Shaping a minibinder for an arsenate reductase

The target was an arsenate reductase from Planctomycetota, possibly just one domain of the protein. Its site consisted mostly of loops, where arginines, a proline and exposed backbone lay beside the start of a helix. The binder was a helical miniprotein of 91 residues. Every structure and change in binding described here came from computation, and none was measured.

Target sequence: MAANVDWYYHRKGCNTCTRMQALLEERGIVPKETESANKVRYDVDQALELVRGMNRLVAAKGKSVVDLNLKSGDVDQETLTKHLIGPSGKLRAPAIRKGKTLLIGFHETAFDEFLS

Starting binder: GEGEEDENDPEVSEEDFKEAWRIAYRKAKKNPFKAKMVKLFKEWDDSDMLSFVVDIGGMPDPSAKSLAKAGLSSSRMKSIAAELYPELEAQ

In silico complex, binder last:
């Protein structure tokens, strides 16, 4: 069993989150911790704290995916906020932490590669 | 357990969604960051849409089952928003 997902943040009622859940199940991945966006919301400052110490941010938005190197790259807070925060002003769901990589949103092919 | 299911799955309607959208849109237009995000409406997934109407618009936070019962698929939700605010299609 590849139980290397440390944290999974999801919103019930979300088809995008349902697709992420299906991918995790297909790979036999059981997250060490799960949180519900229906109960816990992260504002900008809290979201930036979640990314602190991460080496990599992979964020999906629409058909696009960005892959940002946080350890050796110079990524400013405006760029981080753009990809972490949705139209509600809170952290987007779904979100996954795998080691020092944070995945935001869902992109079937790109995220499948990162979760294998 | 038992308490989690008792607080559970609010029923929603298309009318609830429309009202929440109107509320959320009016509020978002007054905030520069959220106004910018609304211009990116075409890139929103259903998680973005639901967080907008629930967190800002005040719609009860439904399950996927309740949304399906109300006929509120991802495409239907986008269609309703564009019908309320045609400028979302124009960018």
């Amino acid at each position: 069993m590849a139980a290397n997902v440390d944290w999974y943040y999801h919103r019930k009622g979300c088809n995008t989150c349902t697709r992420m859940q299906a991918l995790l199940e297909e790979r036999g991945i059981v997250p060490k911790e799960t949180e519900s966006a229906n109960k816990v919301r992260y504002d900008v400052d809290q979201a930036l704290e979640l990314v602190r110490g991460m080496n990599r941010l992979v964020a999906a938005k629409g058909k696009s995916v960005v892959d940002l190197n946080l350890k050796s790259g110079d990524v400013d807070q405006e760029t981080l906020t753009k990809h972490l925060i949705g139209p509600s002003g809170k952290l987007r769901a779904p979100a996954i932490r795998k080691g020092k990589t944070l995945l935001i949103g869902f992109h079937e092919t790109a995220f499948d590669e990162f979760l294998s | 357990g038992e308490g989690e299911e008792d607080e559970n799955d609010p029923e929603v309607s298309e009318e609830d969604f429309k009202e929440a959208w109107r509320i959320a849109y009016r509020k978002a237009k007054k905030n520069p960051f959220k106004a910018k995000m609304v211009k990116l409406f075409k890139e929103w997934d259903d998680s973005d849409m639901l967080s907008f109407v629930v967190d800002i618009g005040g719609m009860p936070d439904p399950s996927a089952k309740s949304l399906a019962k109300a006929g509120l698929s991802s495409s239907r939700m986008k269609s309703i928003a564009a019908e309320l605010y045609p400028e979302l299609e124009a960018q």

In the starting model, the binder's Met37, Trp44 and Phe52 gathered around target Pro87, while its Asp45, Asp48, Asp55 and Asp61 formed salt bridges with target arginines. Each new design was made from the working design, the best so far, and compared with it.

The first design changed Leu50 to Gln, Asp61 to Pro and Ser63 to Ala, and predicted binding stayed about level. Gln50, in the third helix, kept leucine's contact with target Cys14 and added a hydrogen bond to the backbone of target Gly13. Pro61, in a loop, only rested against target Asn38, giving up aspartate's hydrogen bond there and its salt bridge to target Arg11. Ala63 had no lasting contact. Gains and losses may have cancelled, and the starting design stayed.

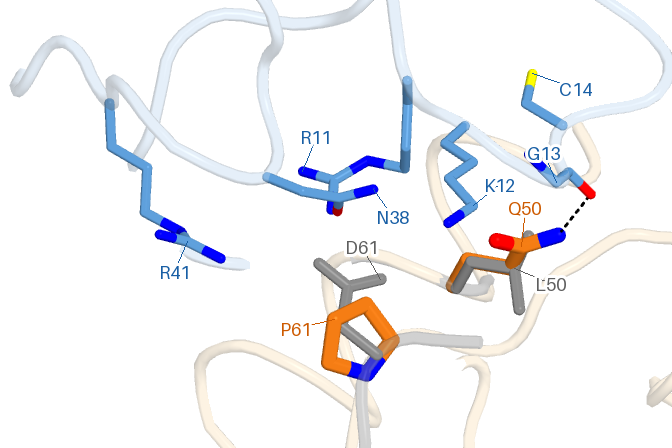
Leu50 to Gln and Asp61 to Pro near target Arg11, Gly13, Cys14 and Asn38, with old side chains gray, new ones orange and target residues blue. The close-ups each come from a single predicted structure, whose polar contacts are dashed; some don't hold up in repeat predictions, and the text doesn't count them.

Changing Lys34 to Glu, Asp46 to Asn and Asp55 to His gave a poorer predicted binder. Asn46 lost aspartate's hydrogen bonds to target Thr16, and His55 replaced the salt bridges to target Arg11 and Arg41 with hydrogen bonds. Position 34 hardly reached the target either way. Losing either acid could have been responsible.

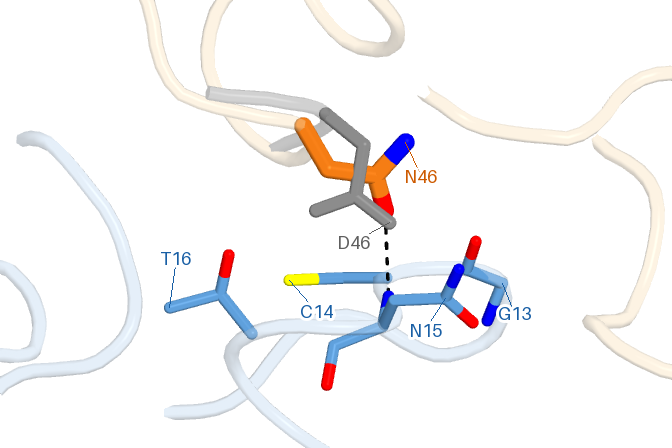
Asp46 to Asn beside target Cys14, Asn15 and Thr16.

Lys34 to Leu with Asp45 to Asn was predicted to boost binding, and this became the working design. Leu34, in the second helix, remained peripheral. The loop residue Asn45 still lay against target Thr16 but lost the salt bridge to target Arg92. The contacts did not explain the gain, though that bridge was evidently dispensable here.

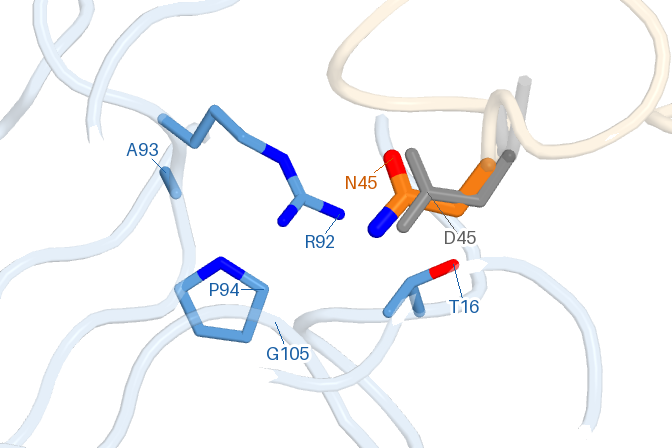
Asp45 to Asn near target Thr16 and Arg92.

A design with Leu34 to Phe, Asp46 to Phe and Leu67 to Met was a much poorer predicted binder. Asp46 had hydrogen-bonded to the backbone of target Asn15 and Thr16, at the start of a helix, where free NH groups typically welcome a carboxylate. Phe46 touched target Cys14 and Asn15 but lost those bonds, a plausible cause. Met67 also loosened a contact with target Gly13, while Phe34 stayed marginal.

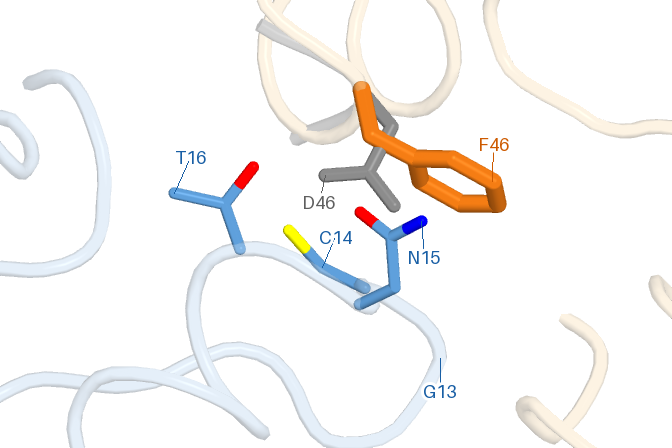
Asp46 to Phe beside target Cys14, Asn15 and Thr16.

Met37 to Ile, alone, made a better predicted binder and was carried forward. Both side chains sat against target Gly86 and Pro87, and the binder's Phe33 now also reached target Val44. The stiffer, branched isoleucine may have fitted this loop more snugly.

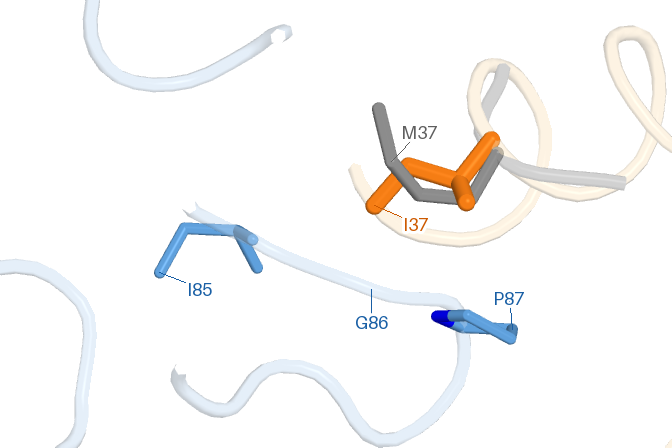
Met37 to Ile against target Ile85, Gly86 and Pro87.

Val38 to Met with Ser51 to His was predicted to diminish binding sharply. Position 38 had no stable target contact before or after. Ser51, in the third helix, had only grazed target Arg11, Pro87 and Ser88, whereas histidine pressed against Arg11 and hydrogen-bonded to it. The added contact brought no evident benefit.

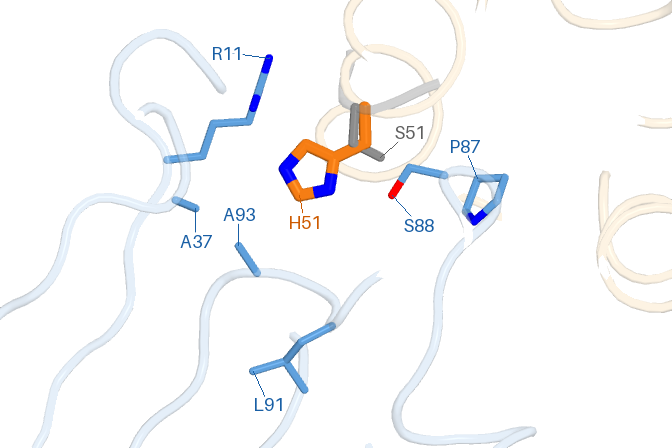
Ser51 to His near target Arg11, Pro87 and Ser88.

Pairing Leu50 to Gln with Ser51 to His also gave a far poorer predicted binder. Gln50 bonded to the backbone of target Gly13, but it also joined His51 in hydrogen-bonding to target Arg11, perhaps crowding that arginine.

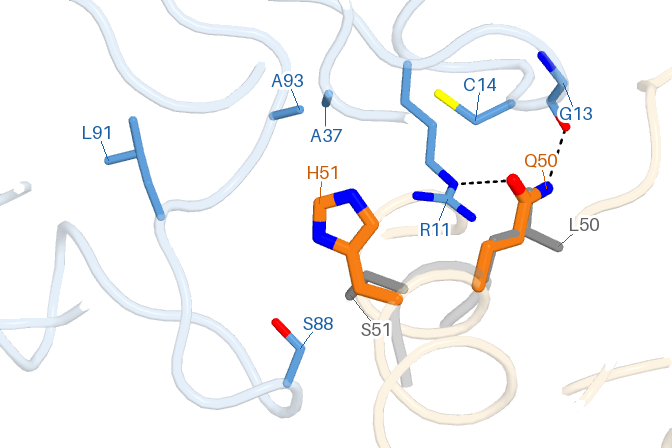
Leu50 to Gln and Ser51 to His around target Arg11, Gly13 and Cys14.

Combining Val38 to Met, Leu50 to Gln and Ser51 to His again diminished predicted binding steeply. Gln50 left target Cys14 for Arg11, which His51 also engaged, and Met38 stayed off the interface. A new salt bridge from binder Asp61 to target Arg41 did not rescue the design.

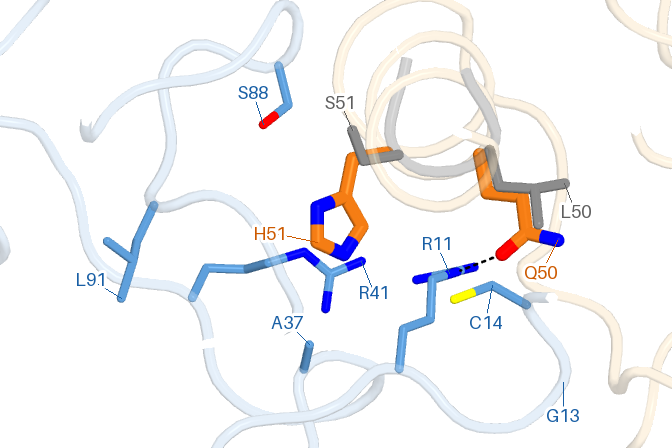
Ser51 to His and Leu50 to Gln near target Arg11, Cys14 and Arg41.

Ser51 to His by itself produced a poorer predicted binder, with the same new hydrogen bond to target Arg11. Histidine was therefore a liability alone, possibly too bulky for this spot, and its earlier companions appeared to have deepened the loss.

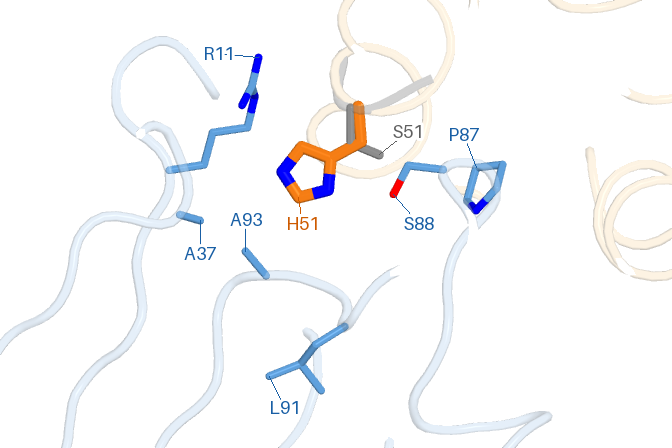
Ser51 to His alone, near target Arg11, Pro87 and Ser88.

Leu40 to Glu, Leu50 to Gln and Pro86 to Ala together were predicted to boost binding, giving a new working design. Leu40, in the second helix, had only brushed target Lys82, while glutamate formed a salt bridge with target Lys61. Gln50 kept target Cys14 and hydrogen-bonded to the Gly13 backbone. Binder position 86 lay off the interface. Binder Asp46 shifted to a backbone hydrogen bond with target Thr16, and Phe33 left target Val44. The new polar pairings may have helped, but no substitution could be credited separately.

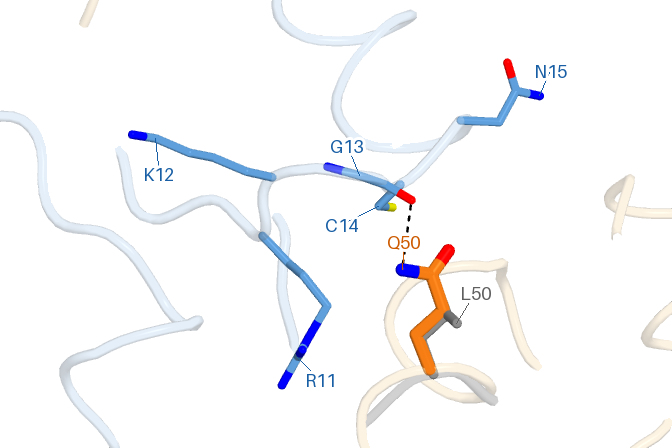
Leu50 to Gln beside target Gly13 and Cys14.

Ser51 to His with Ile56 to Asp left predicted binding essentially unchanged, so neither was kept. His51 hydrogen-bonded to target Arg11 and Arg41, and Asp56 touched target Ser88 as isoleucine had. Meanwhile, binder Asp55 lost its salt bridge to target Arg11, and Asp46 and Ser47 lost hydrogen bonds.

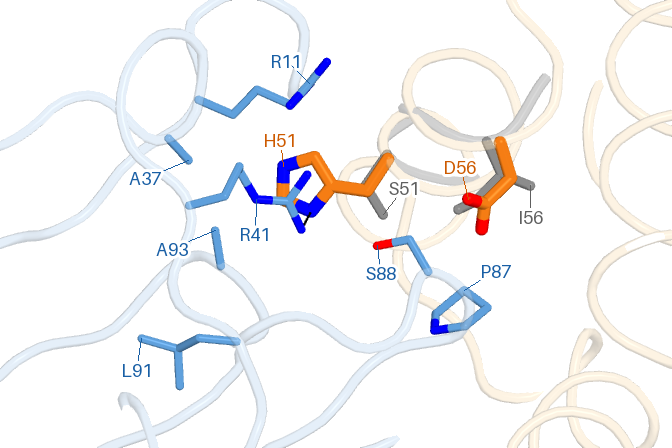
Ser51 to His and Ile56 to Asp near target Arg11, Arg41 and Ser88.

Ser51 to His alone, on this newer working design, was predicted to diminish binding. Histidine again engaged target Arg11, and binder Asp55 lost its bridge to that residue. By comparison, Asp56 seemed to have offset the histidine's cost, perhaps by adding negative charge near the arginines.

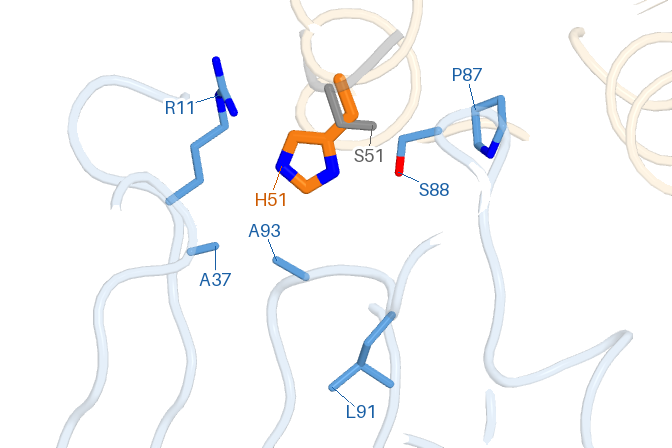
Ser51 to His among target Arg11, Pro87 and Ser88.

Phe52 to Asn made a far poorer predicted binder, and the complex could not be modelled reliably. The ring, on the third helix, had lain against target Pro87. Aromatic faces pair well with proline, and a small polar amide probably could not replace that surface.

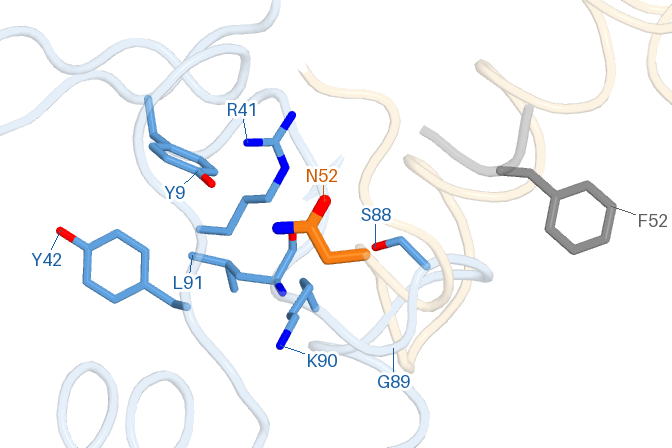
Phe52 to Asn, laid onto the earlier design's pose, near target Arg41, Tyr42, Ser88 and Leu91.

Glu40 to Tyr with Ser47 to Asp was predicted to diminish binding greatly. Tyr40 gave up the salt bridge to target Lys61 and found no replacement. Asp47 kept serine's hydrogen bond to the backbone of target Ala93 and gained a bridge to target Arg11, but binder Gln50 lost its hold on target Gly13 and Cys14. Either substitution could have done the damage.

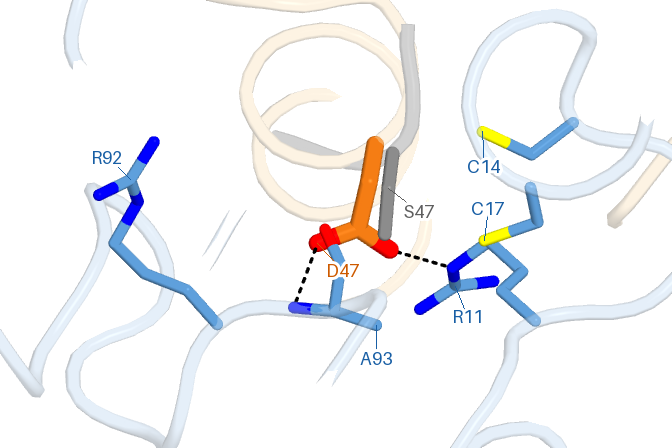
Ser47 to Asp near target Arg11, Cys14 and Ala93.

Trp44 to Tyr resulted in a much poorer predicted binder. This loop position still contacted target Pro87, while binder Asp46 moved its hydrogen bond from target Thr16 to Asn15. The broader indole may have covered the proline or braced the binder's loop better, though the contacts alone hardly explained so large a loss.

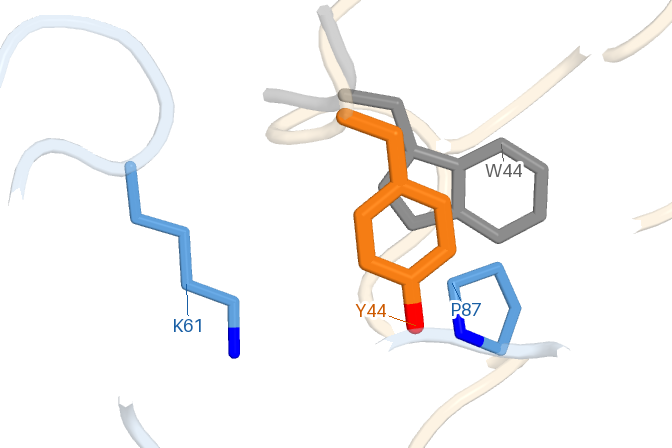
Trp44 to Tyr near target Lys61 and Pro87.

Ser51 to His, Ile56 to Asp and Ala68 to Thr together diminished predicted binding severely and left no trustworthy model of the complex. Without Thr68, the other two had been neutral, which implicated the threonine in this combination. Ala68 had made no consistent target contact, so a branched side chain may have disturbed the binder's fourth helix.

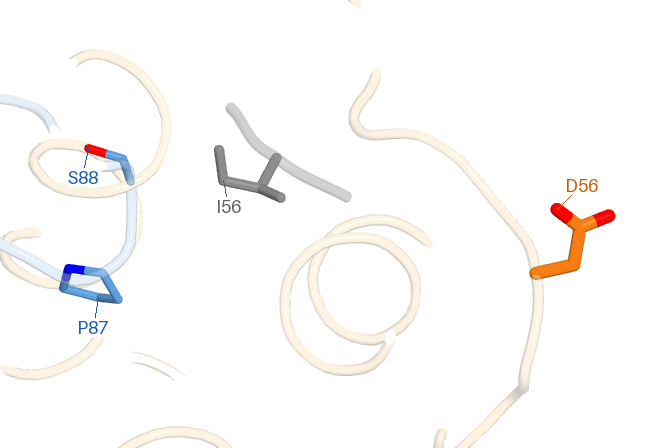
Ile56 to Asp, laid onto the earlier design's pose, near target Pro87 and Ser88.

The best design overall carried Lys34 to Leu, Met37 to Ile, Leu40 to Glu, Asp45 to Asn, Leu50 to Gln and Pro86 to Ala. It was a far better predicted binder than the start, with a confidently modelled interface.

Final binder: GEGEEDENDPEVSEEDFKEAWRIAYRKAKKNPFLAKIVKEFKEWNDSDMQSFVVDIGGMPDPSAKSLAKAGLSSSRMKSIAAELYAELEAQ

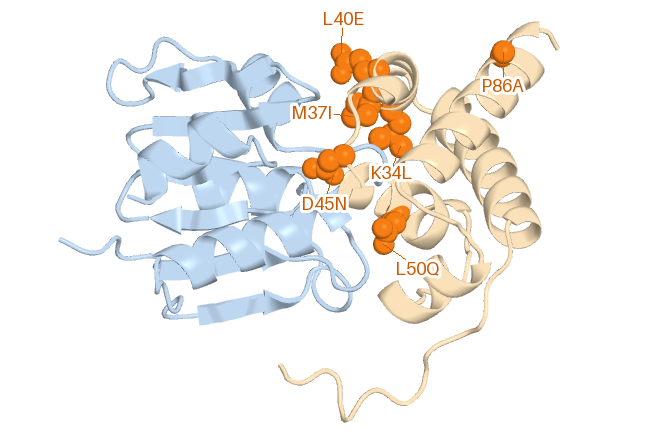
The final complex, with the target pale blue, the binder pale orange and side chains that differ from the start as orange spheres.

For this target, the predictions favored hydrophobic cover around its Pro87, supplied by the binder's Ile37, Trp44 and Phe52, with Phe33 against target Thr81 and Ile85. Around that patch, the best model matched acids to the target's basic residues: Glu40 to Lys61, Asp48 to Arg92, Asp55 to Arg11 and Arg41, and Asp61 to Arg11. Binder Asp46, Ser47 and Gln50 supplied hydrogen bonds at target Thr16, Ala93 and Gly13, while position 45 did not need a charge. Many of these polar choices were tested only in groups or left unchanged, so their individual worth remained uncertain.

The predictions argued against shrinking the aromatics at binder positions 44 and 52, or putting histidine in place of the small Ser51. More tentatively, they disfavored replacing Asp46 or Ala68. An extra hydrogen bond or salt bridge was no guarantee of better predicted binding.